# Substitutions in a minibinder against a response regulator domain

The binder covered one helix and the neighboring loops of a response regulatory domain-containing protein from Alphaproteobacteria. This surface was acidic at one end and otherwise largely hydrophobic, rich in leucine and methionine.

Target sequence: MTELCRVLYVDDDPDLRSMAELALGTVGGLAVTLCADGAQAPMLARVSQAQMVLLDVVMPGLDGPGTLAALRADDFTASLPVLFVTAKDTDAERAELLALGAVGVITKPLDLMGMAAQVKAIWAGLPGE

Starting binder, 93 residues: EKIDLEKFSVQDLVEIFKEAIKEGKLDSLKLKLYEIYLELKGDEFEVDEKFAEKLQKLMENGKPTVEEIFEVVAELVRFLREYRKRKKKKKKQ

Here is the predicted structure of the unmutated complex.
């Protein structure tokens, strides 16, 4: 079982990127690459060798679903597990995001103390290959 | 040293917090959080009473936990973001 070590966090909000780095990196011990622009996510995931992508749903320009599509269209990132991060918490909205192929959904506001454990638990539950 | 809210970012707060965790100085961090709160109040920025109570309890705790401090930091991040939005709006007018 490969341990989760490297994640890409995609969010256009610089404050949320800093909070995510704190939660996932400083508290959680993960190597976090931050991405402000969904269009750059495939390139940054590749160069950072990210194992998982955490992806904000609502962003200007290329939004979360659009960014997921871009990741799937890139041969190097097409198989990466994606977690959506969203303020929307209805069953219907969660079902839509999962139907796009996400492996899970994390609800805002970010849980600084628990977020890394949640992400790691999701990773551990994925097929091992 | 006095905090200049117009130049103090969420990233600055996060870095102060990271340093406090690394050095094990969470007690001194609560004093910095209280200073930020006072600067917000000094600029007549409204902070709700529930937050003021939470901050007061934190200041009375001689050995605050990381979780207690995180709760205050999350609220201060929200207030700092709101404060900066109001300052940007005034500059454009």
């Amino acid at each position: 079982m490969t341990e989760l070590c490297r994640v890409l966090y995609v969010d256009d909000d610089p404050d949320l990127r800093s909070m995510a780095e704190l939660a996932l990196g400083t508290v959680g011990g993960l190597a976090v690459t931050l991405c402000a622009d969904g269009a750059q996510a495939p390139m940054l995931a590749r160069v950072s060798q990210a194992q998982m992508v955490l992806l904000d749903v609502v962003m200007p320009g290329l939004d979360g679903p659009g960014t997921l599509a871009a990741l799937r269209a890139d041969d190097f990132t097409a198989s990466l597990p994606v977690l959506f991060v969203t303020a929307k918490d209805t069953d219907a909205e969660r079902a839509e995001l999962l139907a796009l192929g996400a492996v899970g959904v994390i609800t805002k506001p970010l849980d600084l103390m628990g977020m890394a454990a949640q992400v790691k638990a999701i990773w551990a539950g994925l097929p091992g290959e | 040293e006095k905090i200049d809210l117009e130049k103090f970012s969420v990233q600055d707060l996060v870095e102060i917090f990271k340093e406090a965790i690394k050095e094990g100085k969470l007690d001194s961090l609560k004093l910095k959080l209280y200073e930020i709160y006072l600067e917000l109040k000094g600029d007549e920025f409204e902070v709700d009473e529930k937050f003021a109570e939470k901050l007061q309890k934190l200041m009375e705790n001689g050995k605050p936990t990381v979780e207690e401090i995180f709760e205050v930091v999350a609220e201060l991040v929200r207030f700092l973001r709101e404060y900066r939005k109001r300052k940007k709006k005034k500059k454009k007018q």

From the binder's first helix, Val10, Val14, Phe17 and Lys18 lay along the target helix between Asp15 and Thr26. From its fourth helix, Phe70 and Val77 met hydrophobic side chains, while Arg81 and Arg84 faced the acidic end. Every structure described here, like every gain, loss or lack of change, was computed rather than measured.

Each variant was made from the running best and compared with it. All substitutions were in the binder.

## Phe70Leu

The first variant had leucine in place of Phe70, whose ring lay against target Leu22, Val27, Leu112 and Met113. It ranked higher and became the running best. Leucine kept only Leu112 and Met113, so the contacts did not explain the gain, though the smaller side chain may have fitted more easily.

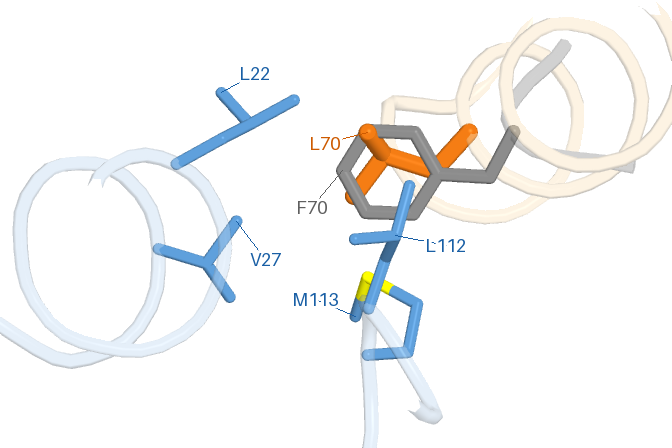
Leucine (orange) in place of Phe70 (gray), with target Leu22, Val27, Leu112 and Met113 (blue). The close-ups each come from a single predicted structure, whose polar contacts are dashed; the description keeps to bonds found in a majority of the models.

## Glu6Lys, Leu29Met and Glu67Leu

Next came lysine in place of Glu6, methionine in place of Leu29 and leucine in place of Glu67. Of the old residues, only Glu67 had a steady partner, target Met113. Predicted affinity was lower. Leu67 merely grazed Met113 and binder Lys18 lost target Thr26, although binder Leu70 gained target Leu22 and binder Glu71 reached Met113. No single substitution could be blamed.

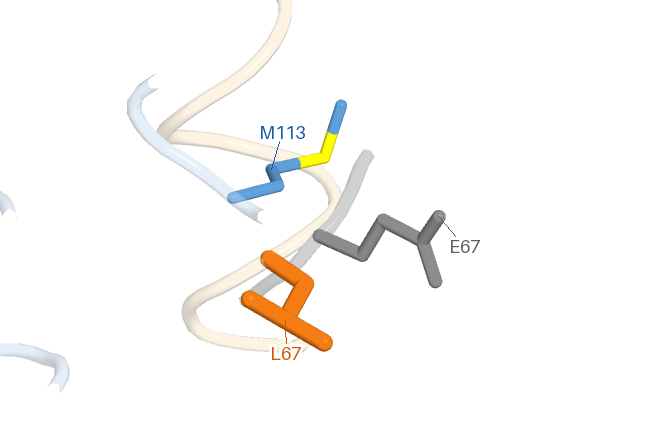
Leucine in place of Glu67, beside target Met113.

## Phe17Tyr, Val66Gly and Glu67Gln

This variant carried tyrosine in place of Phe17, glycine in place of Val66 and glutamine in place of Glu67. Phe17 had rested on target Leu22 and Glu67 on target Met113, while Val66 had no regular partner. It ranked far lower, and the binder could not be placed reliably. A hydroxyl against a hydrophobic surface, or a glycine loosening the fourth helix, might have been responsible.

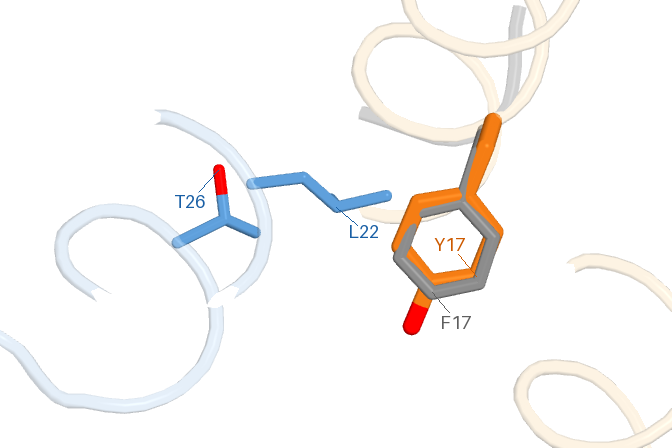
Tyrosine in place of Phe17, with target Leu22 and Thr26.

## Arg78Tyr

Tyrosine went in place of Arg78, a fourth-helix residue with no lasting hold on the target. The substitution was predicted to be harmful. Tyrosine found no steady partner either, leaving the loss unexplained.

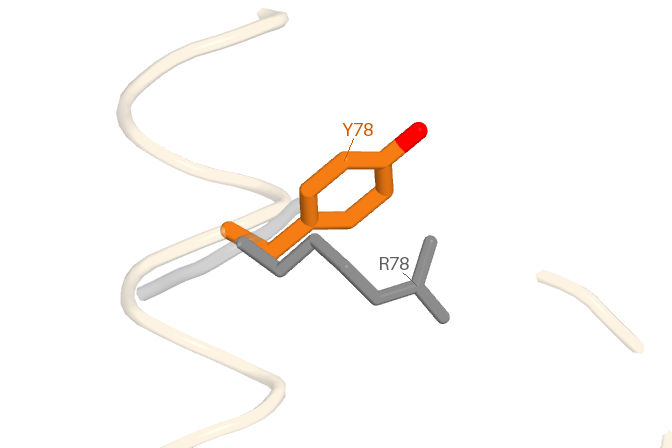
Tyrosine in place of Arg78, with no target residue close enough to draw.

## Gln11Arg and Val14Ala

Arginine in place of Gln11 came with alanine in place of Val14. Gln11 had hydrogen-bonded to the backbone of target Pro14, and Val14 had touched target Ser18 and Leu22. The ranking hardly moved, and the pair was not kept. Arg11 only brushed Ser18, and Ala14 just reached valine's former partners. Binder Phe17 gained target Thr26, perhaps offsetting those losses.

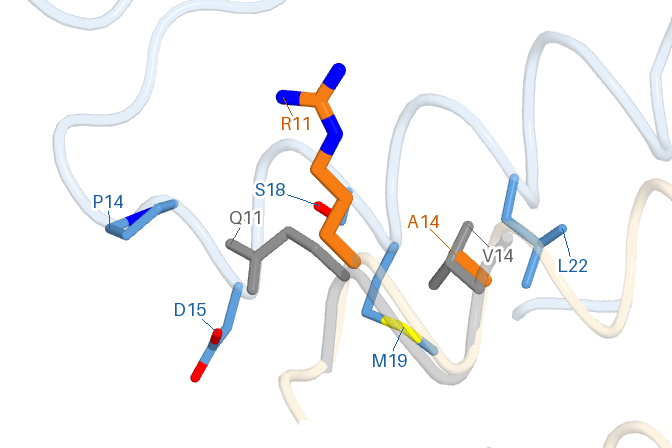
Alanine in place of Val14 and arginine in place of Gln11, with target Pro14, Asp15, Ser18, Met19 and Leu22.

## Gln11Glu and Arg81Lys

Glutamate in place of Gln11, the partner of target Pro14, was paired with lysine in place of Arg81, which formed salt bridges with target Asp13 and Asp15. Predicted affinity was far lower, and no dependable complex emerged. Glutamate may have been repelled by the acidic patch, and lysine lacks the broad guanidinium group that lets arginine span neighboring carboxylates.

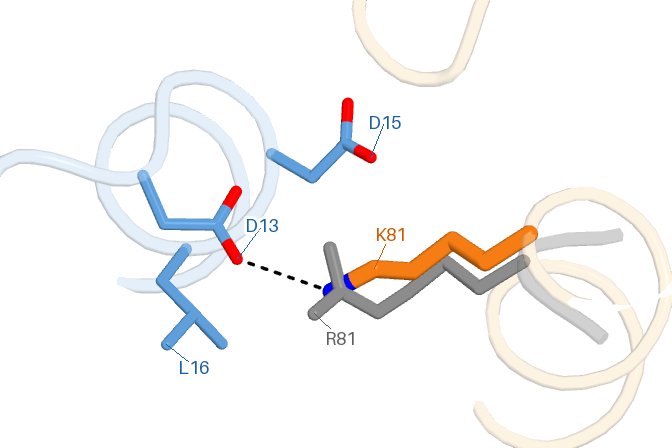
Lysine in place of Arg81, with target Asp13, Asp15 and Leu16.

## Glu46Lys

Lysine in place of Glu46 reversed a charge in a binder loop outside the interface. It was predicted to be harmless but offered no advantage, and was left behind. The lysine also stayed clear of the target, which probably explained the indifference.

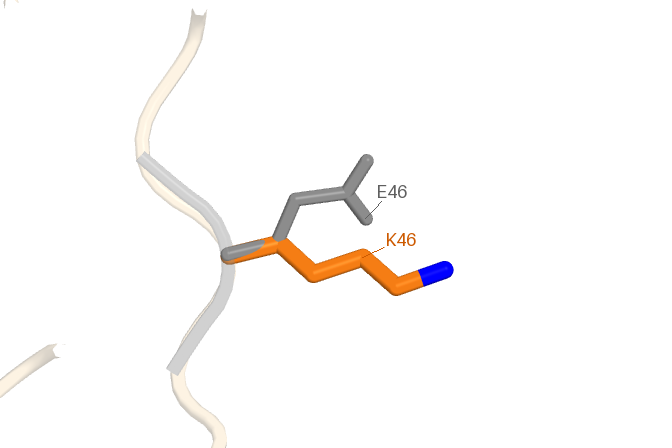
Lysine in place of Glu46, with no target residue near enough to show.

## Val10Arg and Val66His

Here arginine stood in place of Val10, which touched target Asp15 and Met19, and histidine in place of Val66, which made no consistent contact. The variant ranked far lower, with its position on the target uncertain. Despite the nearby aspartates, arginine may have been too bulky for valine's space, or histidine may have disturbed the binder's fold.

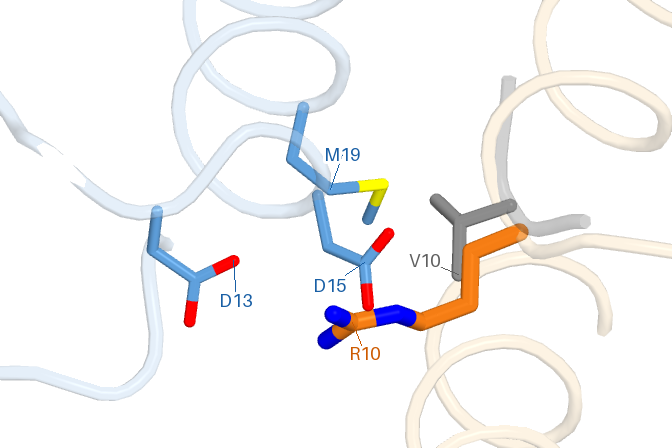
Arginine in place of Val10, with the variant laid onto the earlier design's pose beside target Asp13, Asp15 and Met19.

## Lys18Leu and Leu70Trp

Leucine in place of Lys18 accompanied tryptophan in place of Leu70. Lys18 had formed a salt bridge with target Glu21 and leaned on Thr26, while Leu70 had met target Leu112 and Met113. The pair was predicted to be very harmful and gave no trustworthy arrangement. Leucine could not supply the salt bridge, and tryptophan may have overfilled the hydrophobic patch.

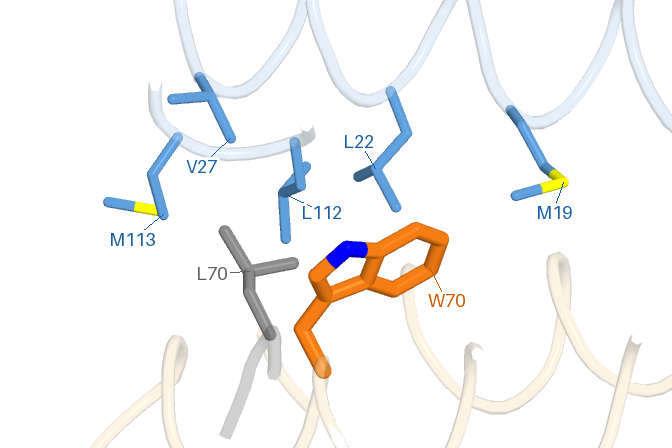
Tryptophan in place of Leu70, with target Met19, Leu22, Val27, Leu112 and Met113.

## Ile69Leu

Leucine in place of Ile69 altered a fourth-helix residue that did not steadily engage the target. Predicted affinity was higher, making this the running best. Leu69 made no steady contact itself, but its neighbor Leu70 now reached target Val27. A small adjustment within the binder may have presented the helix better.

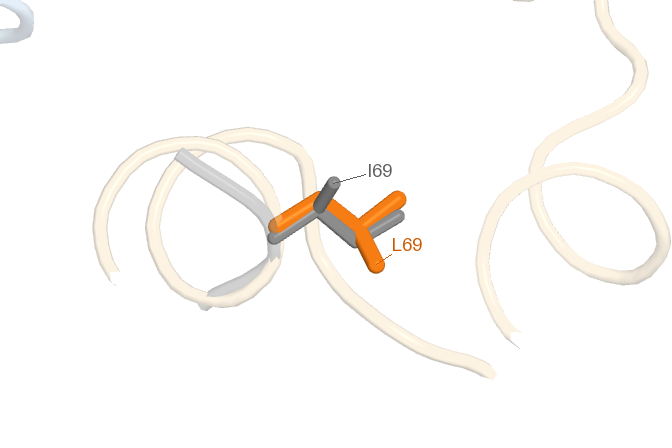
Leucine in place of Ile69, with no target residue within drawing range.

## Ala74Val and Arg81Glu

The next variant had valine in place of Ala74, which skimmed target Met19 and Leu112, and glutamate in place of Arg81, the partner of target Asp13 and Asp15. It ranked far lower and had no convincing placement. Repulsion between glutamate and the aspartates was the likely cause, and any effect of valine could not be separated from it.

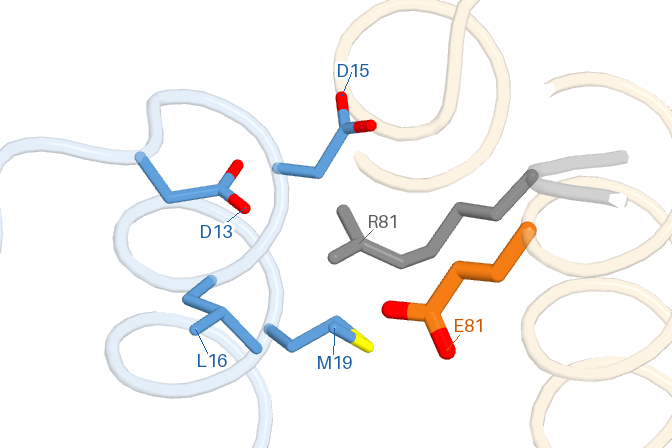
Glutamate in place of Arg81, with target Asp13, Asp15, Leu16 and Met19.

## Val14Ala, Leu70Phe and Val77Leu

Alanine in place of Val14, phenylalanine in place of Leu70 and leucine in place of Val77 arrived together. On the target, Val14 had touched Ser18 and Leu22; Leu70 had touched Leu22, Val27, Leu112 and Met113; and Val77 had touched Met19. The combination was predicted to be helpful and became the running best.

Phe70 kept leucine's partners and added target Ala23, while Ala14 retained Leu22 and Leu77 retained Met19. Binder Phe17 gained target Thr26 and Val27, and binder Ile21 reached Thr26, though binder Glu67 loosened from Met113. The smaller alanine may have let the first helix settle closer. Since leucine had earlier outranked phenylalanine at position 70, the ring's value may have depended on its neighbors, or the other substitutions may have carried the gain.

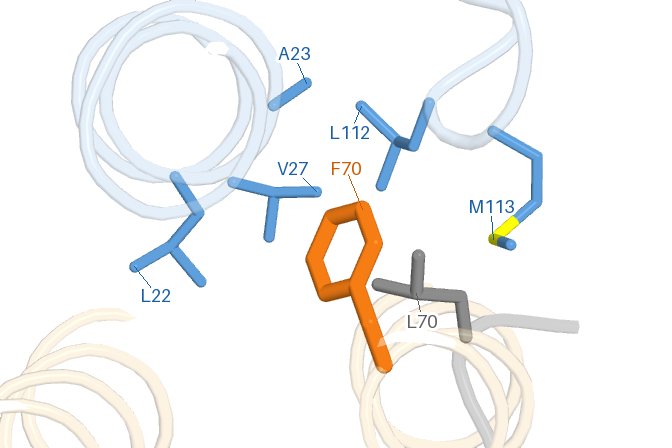
Phenylalanine in place of Leu70, with target Leu22, Ala23, Val27, Leu112 and Met113.

## Arg81Glu

Glutamate in place of Arg81 was then tried alone. The arginine had bridged target Asp13 and Asp15 and also lain against Leu16. Predicted affinity was far lower, with no well-defined binding mode. This substitution was therefore sufficient for a large loss, most plausibly because it turned attraction to the aspartates into repulsion.

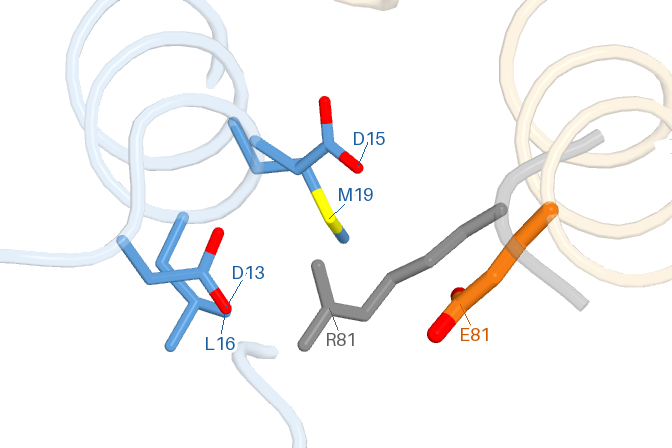
Glutamate in place of Arg81, beside target Asp13, Asp15, Leu16 and Met19.

## Ala52Glu and Arg78Tyr

Glutamate in place of Ala52, outside the interface on the third helix, came with tyrosine in place of Arg78, which by now grazed target Leu110, Asp111 and Leu112. The variant ranked higher, and both substitutions were carried forward.

Tyr78 lay against target Met19, Pro109 and Leu112 and hydrogen-bonded to the Leu110 backbone, a setting suited to an aromatic ring with a polar tip. Binder Arg81 also gained Met19. Tyrosine had ranked lower here before, so the intervening substitutions may have brought the target loop within its reach. Glu52 found no partner, but a contribution from it could not be excluded.

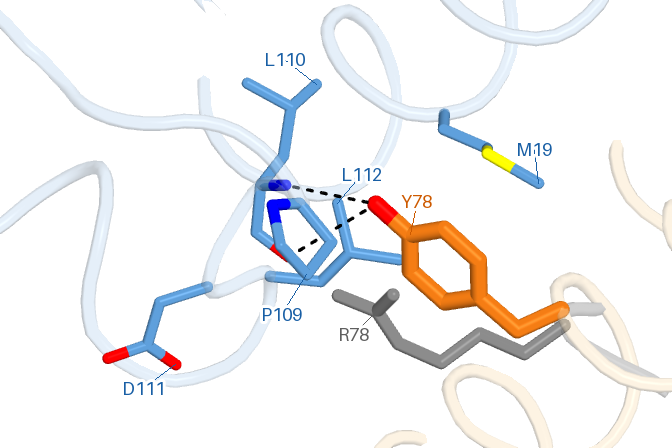
Tyrosine in place of Arg78, with target Met19, Pro109, Leu110, Asp111 and Leu112.

## Phe79Met

Methionine went in place of Phe79, which had no persistent contact with the target. Predicted affinity was essentially unchanged, and phenylalanine stayed. Methionine likewise remained out of the interface, where one hydrophobic side chain could apparently stand in for another.

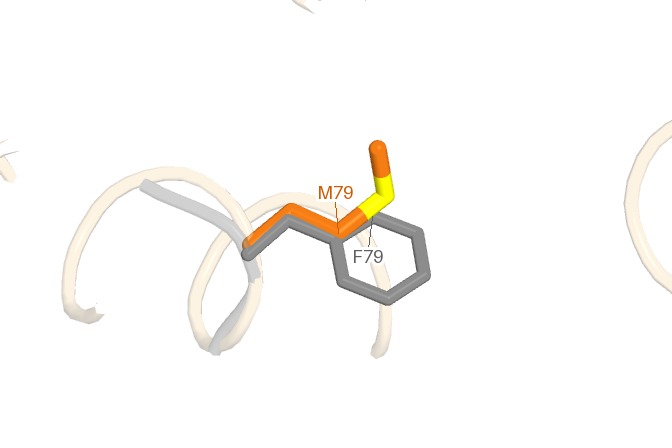
Methionine in place of Phe79, with no target residue close enough to appear.

## Ile16Glu, Glu67Leu and Lys91Leu

This variant combined glutamate in place of Ile16, leucine in place of Glu67 and leucine in place of Lys91. Only Glu67 had reached the target, lightly, at Met113. The set was predicted to be harmless, though it was not adopted. Leu67 brushed target Val27 and Met113 and the others stayed unengaged, so the interface probably changed little.

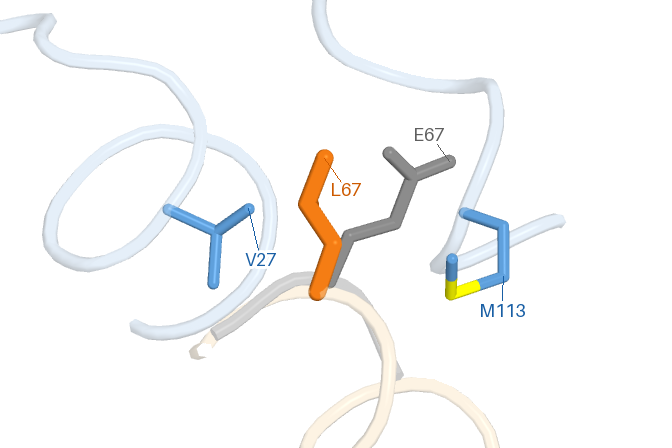
Leucine in place of Glu67, with target Val27 and Met113.

## Gln11Lys, Phe70Ile and Arg81Lys

Lysine in place of Gln11 was joined by isoleucine in place of Phe70 and lysine in place of Arg81. Gln11 had hydrogen-bonded to target Pro14 and Asp15, Phe70 had spanned the hydrophobic patch, and Arg81 had engaged target Asp13, Asp15, Leu16 and Met19. The variant ranked far lower.

Lys11 only grazed target Ser18, and Ile70 kept just target Met113. Lys81 preserved the salt bridges but lost Leu16 and Met19. Binder Phe17, Lys18 and Tyr78 also lost target Val27, Leu22 and Leu112, respectively. Charge pairing was apparently not enough once so much packing and hydrogen bonding had gone.

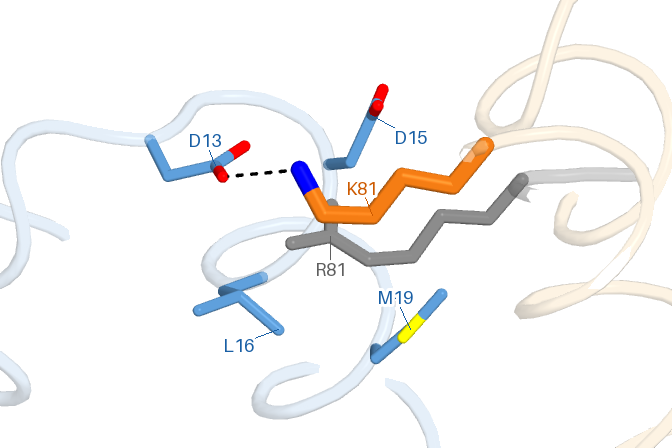
Lysine in place of Arg81, beside target Asp13, Asp15, Leu16 and Met19.

## Leu77Ile

Isoleucine in place of Leu77 changed the shape of a side chain resting on target Met19. Predicted affinity was lower, so leucine was retained. Ile77 still touched Met19, but binder Val10, Phe17 and Arg81 lost target Met19, Leu22 and Leu16, respectively. Branching next to the backbone, a feature shared with the original valine, may have seated the helices less snugly.

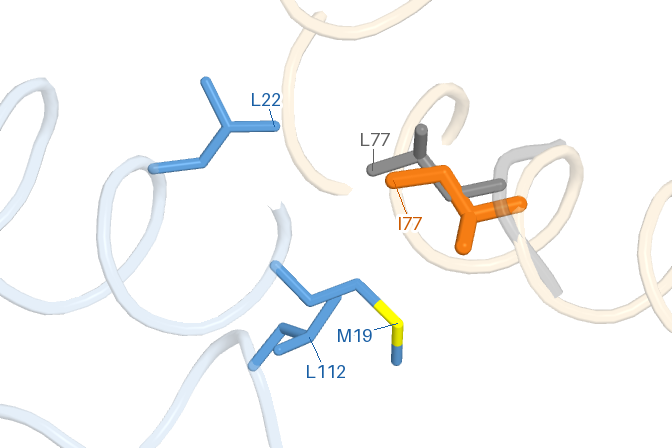
Isoleucine in place of Leu77, with target Met19, Leu22 and Leu112.

## The final design and what the target favored

The best design overall was the variant that introduced Glu52 and Tyr78, having inherited Ala14, Leu69 and Leu77, with position 70 back at phenylalanine. It ranked far higher than the start, and its interface was predicted with confidence.

Final sequence: EKIDLEKFSVQDLAEIFKEAIKEGKLDSLKLKLYEIYLELKGDEFEVDEKFEEKLQKLMENGKPTVEELFEVVAELLYFLREYRKRKKKKKKQ

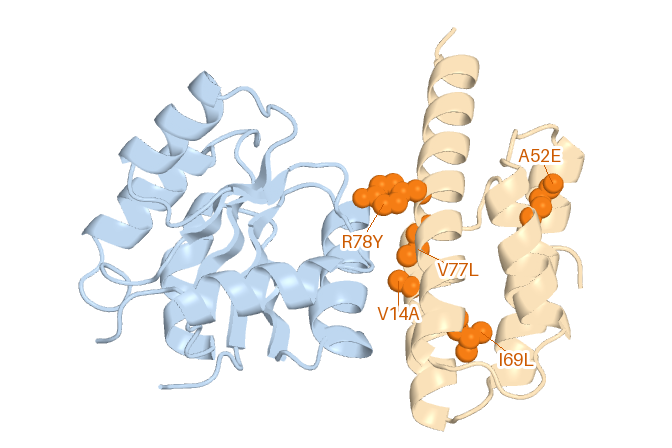
The whole final complex, with the target pale blue, the binder pale orange and the side chains that differ from the start as orange spheres.

At the acidic end, the predictions favored arginine at binder position 81, pairing with target Asp13 and Asp15 while lying against Leu16 and Met19. The best design also kept Gln11 for hydrogen bonds to target Pro14 and Asp15, and Lys18 for a salt bridge to target Glu21, although neither was tested alone.

Across the hydrophobic surface, they favored a matched set of shapes. The first helix offered compact Val10 to target Met19, small Ala14 to Leu22, and aromatic Phe17 to Leu22, Thr26 and Val27. The fourth offered Phe70 between the target's helix and loop, Ala74 to Leu112, Leu77 to Met19, and Tyr78 to the loop around Leu110, with binder Leu69 apparently helping indirectly. The preferences at positions 70 and 78 seemed to depend on the rest of this set.

The clearest things to avoid were glutamate at position 81 and isoleucine at 77. Arginine at 10, tyrosine at 17, leucine at 18, glycine or histidine at 66, tryptophan or isoleucine at 70, and lysine at 81 were also suspect, but appeared only in combinations. Above all, the predictions favored an arginine at the target's aspartates, backed by closely fitted hydrophobic side chains along both binder helices.